Interviewer: The target is 2'-5' RNA ligase from Actinomycetes, and the chain shown may be just one domain of it. The binder is a nanobody, and residues are numbered sequentially along each chain.

Target sequence: MTMTRTRERGELEGQVMLLLWENEGTLSARELQALFSEPVPAYTTLMTALTRLEKKGRVVRSGPSPRKLRFAATRSDDQHAGDSMRTALDKAGDRQAALLSFAGNLSSDDVALLRKAFGEESAPSHP
Starting nanobody, the first reference: DVQLQASGGGSVQAGGSLRLSCVASQNISDTNILGWYRQVPGSQRERVALIFRRLTEYAGSVEGRFTISRDNAKNSIYLQMNNLKPEDSAVYYCRAVDDNDYWGQGTQVTVSS

Predicted complex (target, then binder):
Amino acid sequence: MTMTRTRERGELEGQVMLLLWENEGTLSARELQALFSEPVPAYTTLMTALTRLEKKGRVVRSGPSPRKLRFAATRSDDQHAGDSMRTALDKAGDRQAALLSFAGNLSSDDVALLRKAFGEESAPSHP
Amino acid sequence: DVQLQASGGGSVQAGGSLRLSCVASQNISDTNILGWYRQVPGSQRERVALIFRRLTEYAGSVEGRFTISRDNAKNSIYLQMNNLKPEDSAVYYCRAVDDNDYWGQGTQVTVSS
Repeated sequence: MTMTRTRERGELEGQVMLLLWENEGTLSARELQALFSEPVPAYTTLMTALTRLEKKGRVVRSGPSPRKLRFAATRSDDQHAGDSMRTALDKAGDRQAALLSFAGNLSSDDVALLRKAFGEESAPSHP
Repeated sequence: DVQLQASGGGSVQAGGSLRLSCVASQNISDTNILGWYRQVPGSQRERVALIFRRLTEYAGSVEGRFTISRDNAKNSIYLQMNNLKPEDSAVYYCRAVDDNDYWGQGTQVTVSS
């Protein structure tokens, strides 16, 4: 069983999205290229993929000039809210007190959602 | 433009150690990606070690034997290579990546049996 082909178009776009999702903030095309494992896409191939993803609304570009373009995955409102909550928790001086205060203000619907989310798993460990 | 100058290569017997250095012409404190790559004649350049922000990654063939590091005060990138094997013989290139992609000129490492 031999696989001898180069990457399919959708496969490259998927790998770009994974790198952007896994890495907070923005990345340049050169940074993205450097983060690929083999086979590493050519710069122009990567730029074509980024342009296609941008047209699909999956990627946003930013930067002060054409020579300093940076890219990020488009964030949903729900994803942005989740990131903000994690950031607030990470900045708390007393993480347990912050969690208890947050939990004390949850609606019954929100509690039900959290119980469903945790009902099948152990509490996560943290670094 | 950032200029990178690699040094520290040489000849060593198997089991030995070398430390590669790469000096940048500009401040590298804000550079997201720093790395070491190697190339054997007739083959493609391969990634050996990478610093991305606070994370380090290594090729499986060198993990546990090589250590990449940076010293921002000296604008330098290092590769400590321990327990060297003949298959580690190659030209080693340092790399810095931000909006642009910069490579050093390479330094030869030769490991003899």

Everything discussed here, structures and outcomes alike, is a computer prediction about binding; none of it was measured in an assay. Does aspartate 99 to glycine, in the nanobody's CDR3, sacrifice binding strength?

Designer: Yes, predicted strength is sacrificed, and by a large margin, so the starting design remains the reference. In that reference, the binder's Asp99 rests against the target's Lys68 and forms a salt bridge with Arg70. Those two target residues are positively charged, so an acid suits them. Glycine has no side chain to offer either one, which probably accounts for much of the loss. The model gives no trustworthy placement for this design, so its actual contacts can't be read.

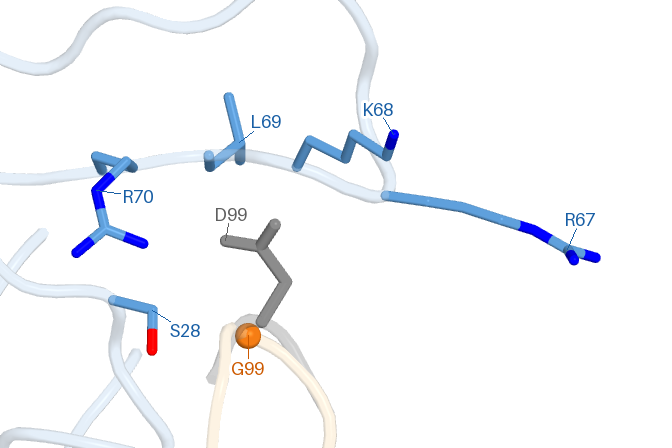
Aspartate 99 to glycine, laid onto the earlier design's pose, near the target's Ser28, Lys68 and Arg70; old side chain gray, new residue orange, target residues blue. In every panel, a dashed line is a polar contact in that particular model; the description keeps to bonds found in a majority of the models.

Interviewer: Is it true, as my colleague thinks, that the asparagine 100 to aspartate variant binds more poorly than the reference? It's the next CDR3 position along.

Designer: No, binding is predicted to be comparable, and the reference stays as it is. Asn100 only grazes the target's Arg30, and Asp100 does the same. An acid near an arginine might be expected to help, but at so light a contact the added charge seems to count for little.

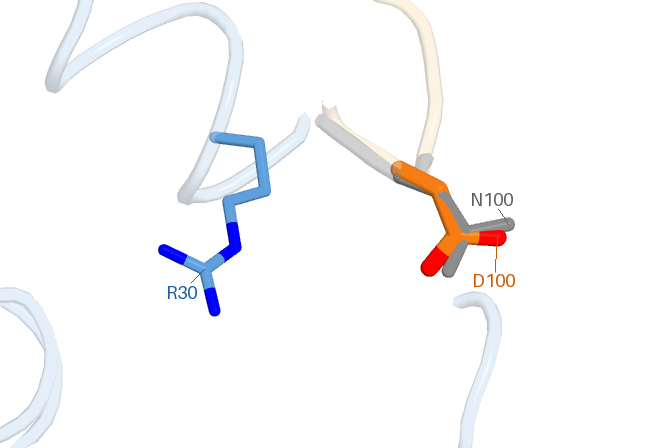
Asparagine 100 to aspartate, with the target's Arg30.

Interviewer: Now a pair in CDR2: phenylalanine 52 to leucine together with arginine 53 to methionine. Is that variant worse at binding than the reference?

Designer: Yes, it is predicted to be far worse, and neither mutation is carried forward. In the reference, Phe52 lies against the target's Asn23, Leu27 and Leu35, while the side chain of Arg53 hydrogen-bonds to the backbone of Glu24. Leucine is still greasy but smaller and not aromatic; methionine cannot make arginine's hydrogen bond. Either change could be costly, and this design doesn't separate them. The model has no reliable pose for it, so the new contacts are unknown.

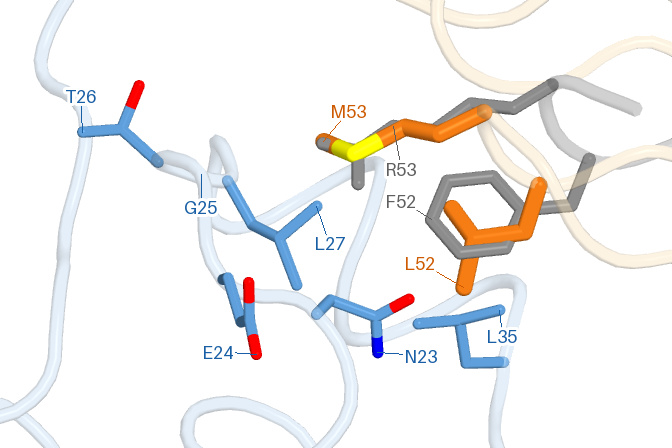
Phenylalanine 52 to leucine and arginine 53 to methionine, with the target's Asn23, Glu24, Leu27 and Leu35.

Interviewer: Aspartate 98 to asparagine, back in CDR3: keep or toss, binding-wise?

Designer: Either; predicted binding is about the same, so the reference doesn't change. What residue 98 gives the interface is a hydrogen bond from its own backbone to the target's Ser28. That bond is there with aspartate and still there with asparagine. Since the side chain doesn't make it, exchanging one polar side chain for another of similar size plausibly leaves it undisturbed.

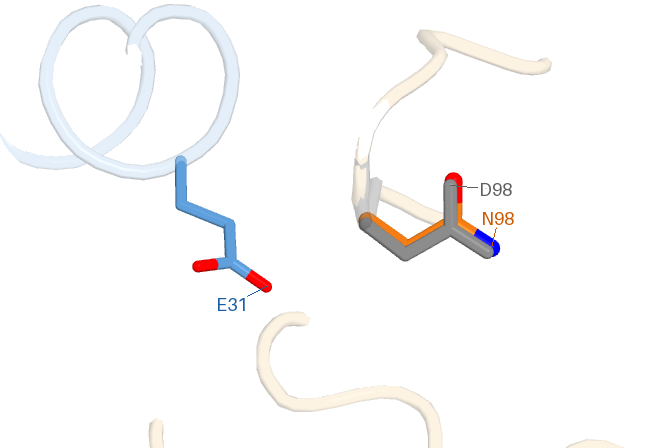
Aspartate 98 to asparagine, with the target's Glu31.

Interviewer: If it isn't too much trouble, could you let me know whether aspartate 101 to threonine is likely to hurt the interaction with the target?

Designer: Yes, it likely hurts it, and the predicted drop is large. The reference stands. Asp101, near the end of CDR3, makes only slight contact with the target's Arg30 here, and threonine's contacts can't be judged because the predicted pose is unreliable. Such a light touch doesn't explain so heavy a loss, so the cause remains open.

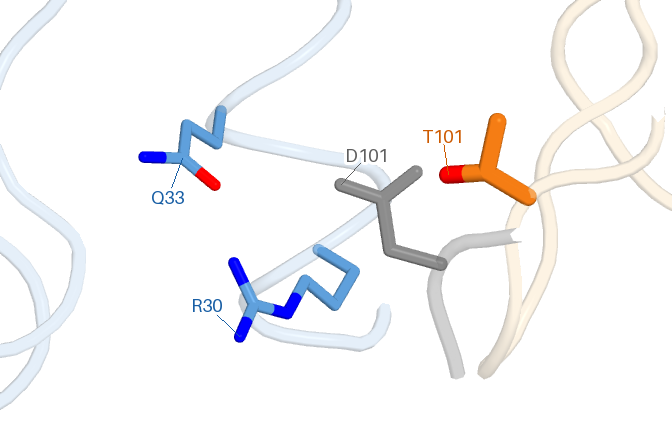
Aspartate 101 to threonine, with the target's Arg30 and Gln33.

Interviewer: Rate phenylalanine 52 to serine, this time with arginine 53 left alone: helps, hurts, or neutral?

Designer: Neutral, by prediction, so the reference keeps its phenylalanine. That is surprising on contacts alone. Phe52's broad contact with Asn23, Leu27 and Leu35 shrinks to a brush against Asn23, and Arg53 loses its hydrogen bond to the backbone of Glu24. In partial exchange, the binder's Arg54 settles against Glu24, an attraction between opposite charges that may make up some of the difference. It also means that losing the aromatic ring needn't be ruinous by itself. The failure of the earlier pair may therefore owe something to methionine 53, or to the combination, though neither has been isolated.

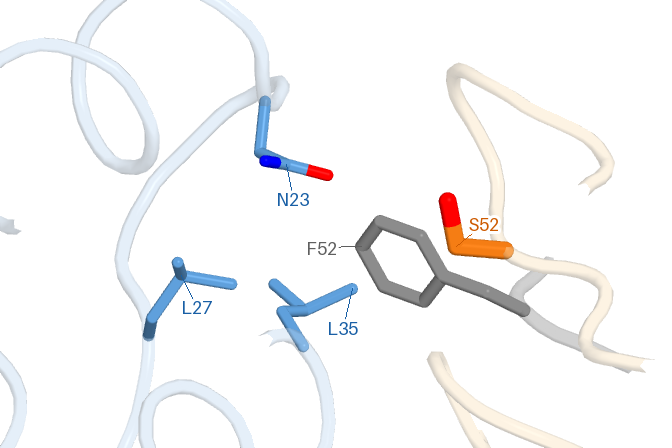
Phenylalanine 52 to serine, with the target's Asn23, Leu27 and Leu35.

Interviewer: Back to position 101. Does aspartate 101 to glycine sacrifice binding strength?

Designer: Yes, some predicted strength is sacrificed, though the fall is smaller than with threonine. The reference is unchanged. Asp101 and Gly101 both come only lightly near the target's Arg30, so the listed contacts don't account for the decline. Glycine does remove the side chain and make the loop more flexible, which may play a part.

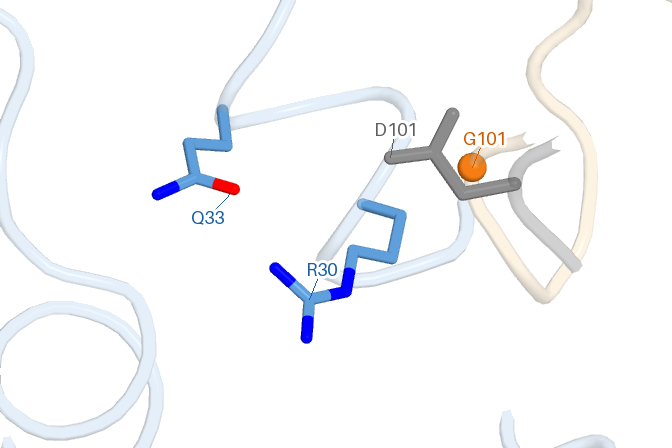
Aspartate 101 to glycine, with the target's Arg30 and Gln33.

Interviewer: My colleague thinks the valine 97 to tyrosine variant binds the target more poorly than the reference. That's the start of the CDR3 stretch we've been discussing. I would value your opinion.

Designer: Your colleague is right, according to the predictions: it is far worse, and valine stays. Val97 is a small, greasy side chain nestled against the target's Arg30 and Glu31. Tyrosine is much bulkier, and the space may not accommodate it. That is an inference, because the model can't place this variant with confidence.

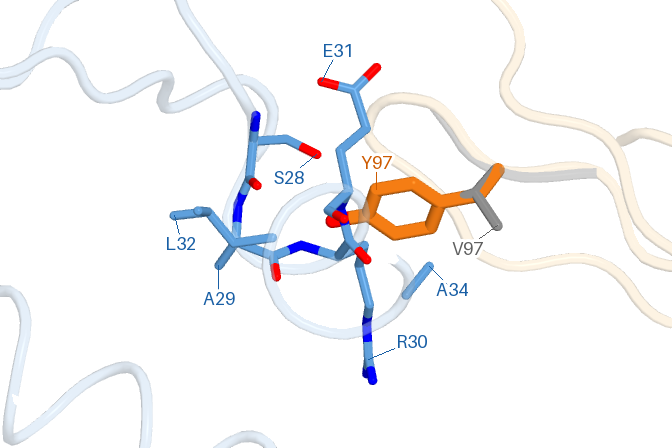
Valine 97 to tyrosine, laid onto the earlier design's pose, with the target's Arg30, Glu31 and Ala34.

Interviewer: And the valine 97 to glutamine variant, is it worse at binding than the reference?

Designer: Yes, again far worse by prediction, and the reference holds. The contacts at stake are the same ones, with Arg30 and Glu31, and again there is no dependable pose to show what replaces them. Glutamine is polar, but like tyrosine it is larger than valine. Size may be the shared problem, although glutamine's polarity could also contribute.

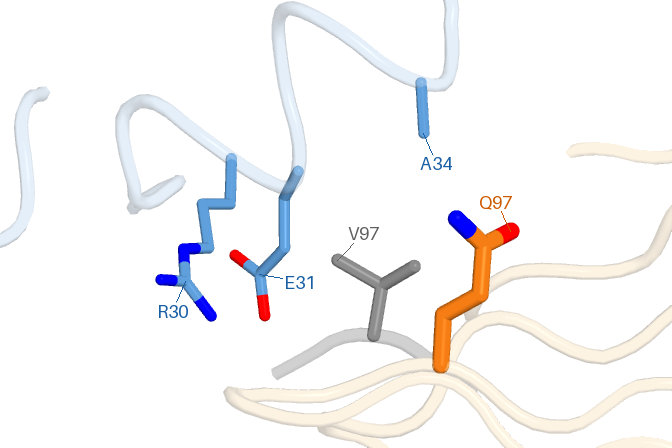
Valine 97 to glutamine, with the target's Arg30, Glu31 and Ala34.

Interviewer: Over to CDR1. Threonine 31 to isoleucine: keep or toss, binding-wise?

Designer: Keep; binding is predicted to improve, and this design becomes the new reference. The contacts don't tell us why. Neither Thr31 nor Ile31 has a steady contact with the target, so any benefit would have to be indirect, perhaps through the binder's own loop. The predictions don't show such a mechanism.

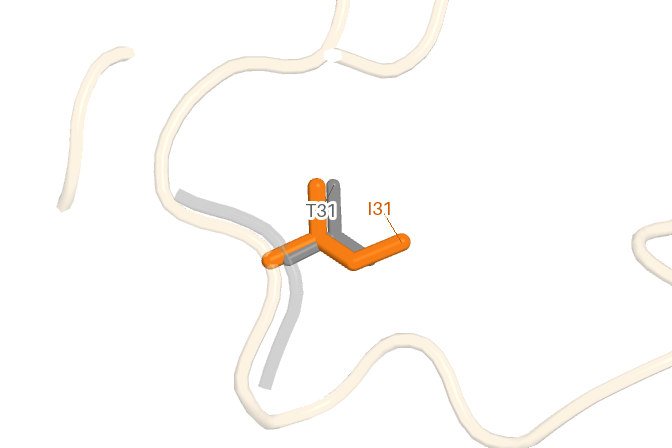
Threonine 31 to isoleucine; no target residue is close enough to be drawn.

Interviewer: With isoleucine 31 in the reference, could you let me know, if it isn't too much trouble, whether aspartate 98 to valine is likely to hurt the interaction?

Designer: Yes, it likely hurts it; the design is predicted to be worse, and Asp98 is retained. The backbone hydrogen bond from residue 98 to the target's Ser28 survives. What disappears is elsewhere: the side chain of Arg53 no longer hydrogen-bonds to the backbone of Thr26. Valine is greasy where aspartate and asparagine are polar, so this spot may prefer a polar side chain even though the backbone makes the bond.

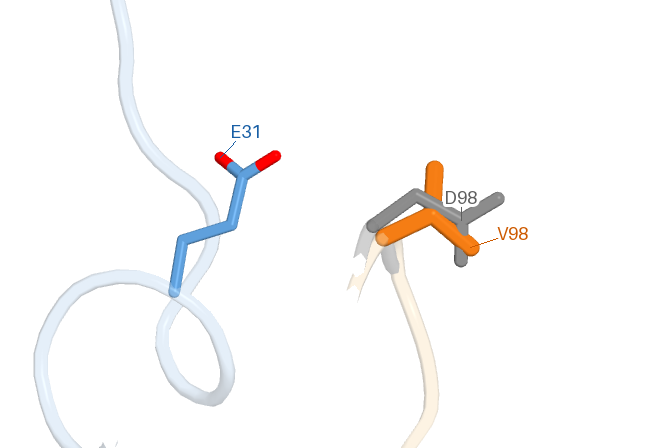
Aspartate 98 to valine, with the target's Glu31.

Interviewer: Rate leucine 55 to arginine, in CDR2: helps, hurts, or neutral?

Designer: Helps, by prediction, and it joins isoleucine 31 in the new reference. Leu55 had no steady contact with the target. Arg55 forms a hydrogen bond with the target's Asn23. A long, polar side chain probably suits that polar neighbor better than a greasy one.

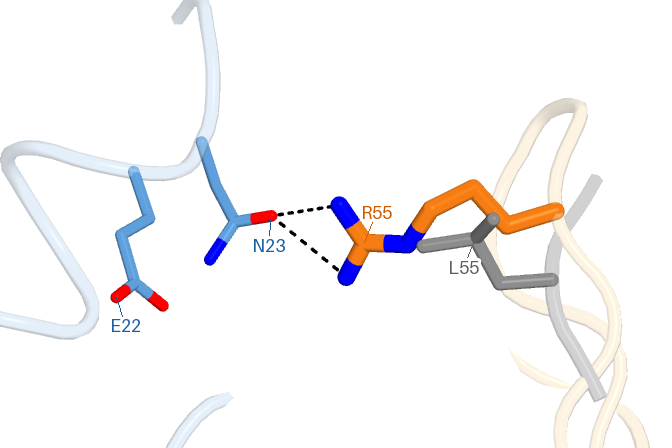
Leucine 55 to arginine, with the target's Glu22 and Asn23.

Interviewer: Next, two mutations together: leucine 50 to phenylalanine in CDR2 and aspartate 99 to glutamate in CDR3. Does the pair sacrifice binding strength?

Designer: No, predicted strength is preserved, but it isn't raised either, so the reference stays put. Leu50 barely meets the target's Ala34 and Leu35, whereas Phe50 lies firmly against Leu35. Glu99 keeps the contact with Lys68 and the salt bridge with Arg70, and adds contact with Ser28. Keeping the negative charge at 99 plausibly helps hold the design level. The extra contacts bring no predicted gain, and the pair doesn't reveal whether one mutation offsets the other.

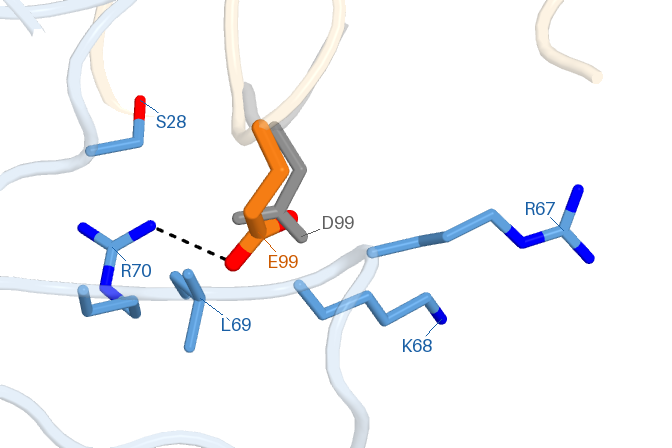
Aspartate 99 to glutamate, from the design that also carries leucine 50 to phenylalanine, with the target's Ser28, Lys68 and Arg70.

Interviewer: Another pair: isoleucine 33 to alanine in CDR1 and aspartate 99 to tyrosine. Is it true, as my colleague thinks, that this variant binds more poorly than the reference?

Designer: No, it is predicted to bind more strongly, and both mutations enter the new reference. Ile33 gives up its contacts with the target's Glu31, Ala34 and Leu35, as Ala33 has no steady contact at all. At 99 the salt bridge with Arg70 goes, but Tyr99 spreads over Ser28, Lys68 and Arg70. Phe52 also gains contact with Glu31. An aromatic ring can sit favorably against positively charged side chains, which may offset the lost salt bridge. Still, the two mutations came together, so neither can claim the improvement.

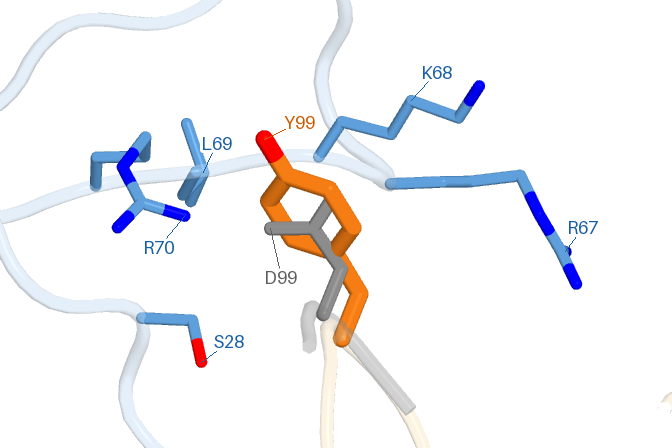
Aspartate 99 to tyrosine, from the design that also carries isoleucine 33 to alanine, with the target's Ser28, Lys68 and Arg70.

Interviewer: Against that updated reference, is the aspartate 101 to asparagine variant worse at binding?

Designer: No, they're predicted to be comparable, and the reference keeps aspartate. In this reference Asp101 forms a salt bridge with the target's Arg30. Asn101 loses it and only skims Arg30 and Gln33. The salt bridge therefore doesn't look decisive. Asparagine stays polar and closely matches aspartate in size, which may be why it is tolerated.

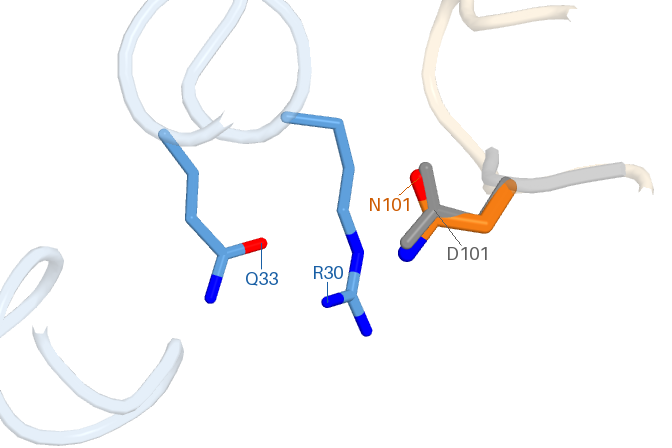
Aspartate 101 to asparagine, with the target's Arg30 and Gln33.

Interviewer: Arginine 55 to glutamine: keep or toss, binding-wise?

Designer: Either. Predicted binding is essentially unaffected, so Arg55 remains in the reference. Its hydrogen bond to the target's Asn23 fades to a marginal contact with Gln55. Glutamine is also polar and fairly long, and that general character may matter more here than the particular bond.

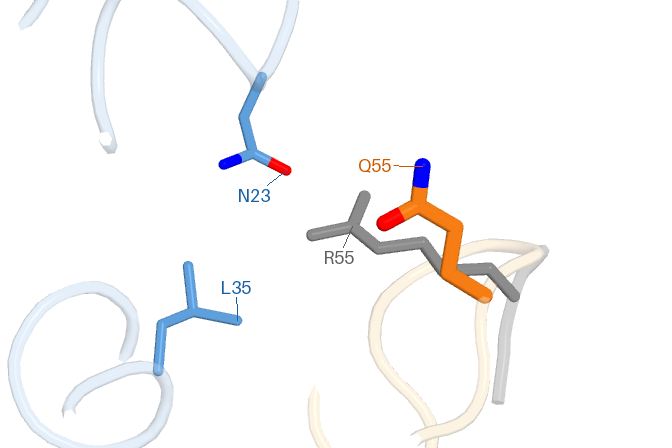
Arginine 55 to glutamine, with the target's Asn23 and Leu35.

Interviewer: If it isn't too much trouble, is the pair aspartate 98 to threonine and aspartate 101 to glutamate likely to hurt the interaction with the target?

Designer: No, the interaction probably stays about the same, and the reference is kept. Thr98 preserves the backbone hydrogen bond to Ser28. Glu101 keeps the salt bridge with Arg30 and lies more fully against it. Meanwhile the binder's Arg95 now sits close to Arg30, and those like charges should repel, perhaps cancelling some of the benefit. The separate effects can't be told apart.

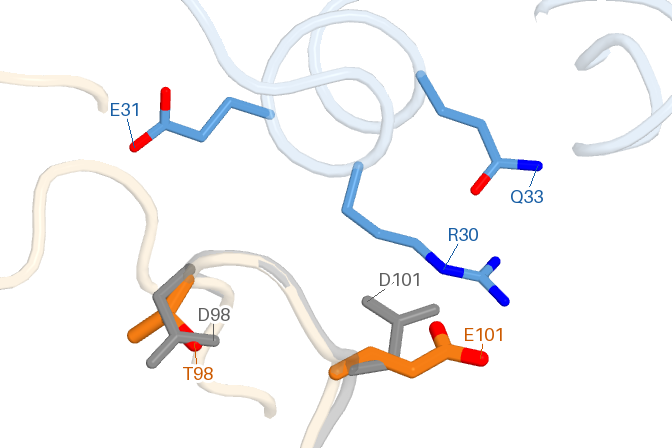
Aspartate 98 to threonine and aspartate 101 to glutamate, with the target's Arg30, Glu31 and Gln33.

Interviewer: That was the last mutation to discuss. Which design is the overall best?

Designer: It's the reference we have just been using, with isoleucine 31, alanine 33, arginine 55 and tyrosine 99. It is predicted to bind far better than the starting design, though the model is only moderately confident in the interface.

Final nanobody: DVQLQASGGGSVQAGGSLRLSCVASQNISDINALGWYRQVPGSQRERVALIFRRRTEYAGSVEGRFTISRDNAKNSIYLQMNNLKPEDSAVYYCRAVDYNDYWGQGTQVTVSS

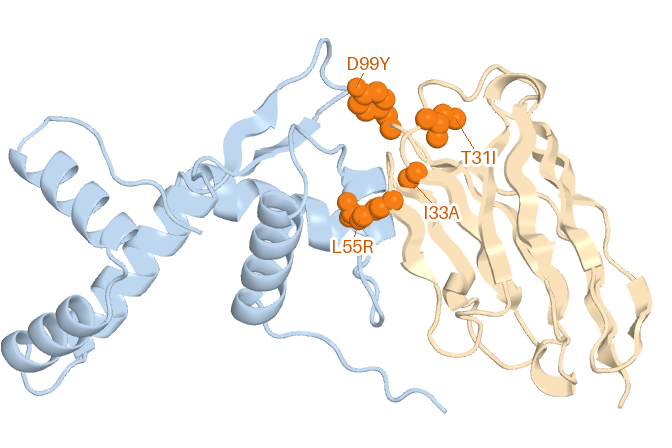
The whole final complex, target pale blue and nanobody pale orange, with the side chains that differ from the start as orange spheres.

Interviewer: What, then, does this target want from a binder?

Designer: The predictions favor a CDR3 matched to a positively charged patch. Position 99 should reach Lys68 and Arg70 with an acid or an aromatic ring; glycine is the choice to avoid. The support for tyrosine and glutamate there comes from paired mutations, so it is provisional. Position 97 favors small, greasy valine against Arg30 and Glu31, and both larger replacements fare badly. Position 98 works through its backbone bond to Ser28 and seems to accept polar side chains, but not valine. Position 101, facing Arg30, favors aspartate or asparagine, with glutamate tolerated in a pair; glycine and threonine are best avoided. Position 100 appears indifferent between asparagine and aspartate.

In CDR2, a long polar side chain at 55 suits Asn23. Phe52 makes broad contact, yet serine matches it in the starting design, so it is useful rather than proven essential. I'd keep Arg53 for its bonds to the backbones of Glu24 and Thr26, while remembering that its replacement was only tried alongside another mutation.

In CDR1, isoleucine 31 is favored for reasons the contacts don't reveal, and alanine 33 is acceptable in its pairing with tyrosine 99. Asn32, bonded to Glu31, and the framework's Arg47, bonded to the backbone of Ala34, also belong to the modelled interface. Neither was varied, so their importance remains untested.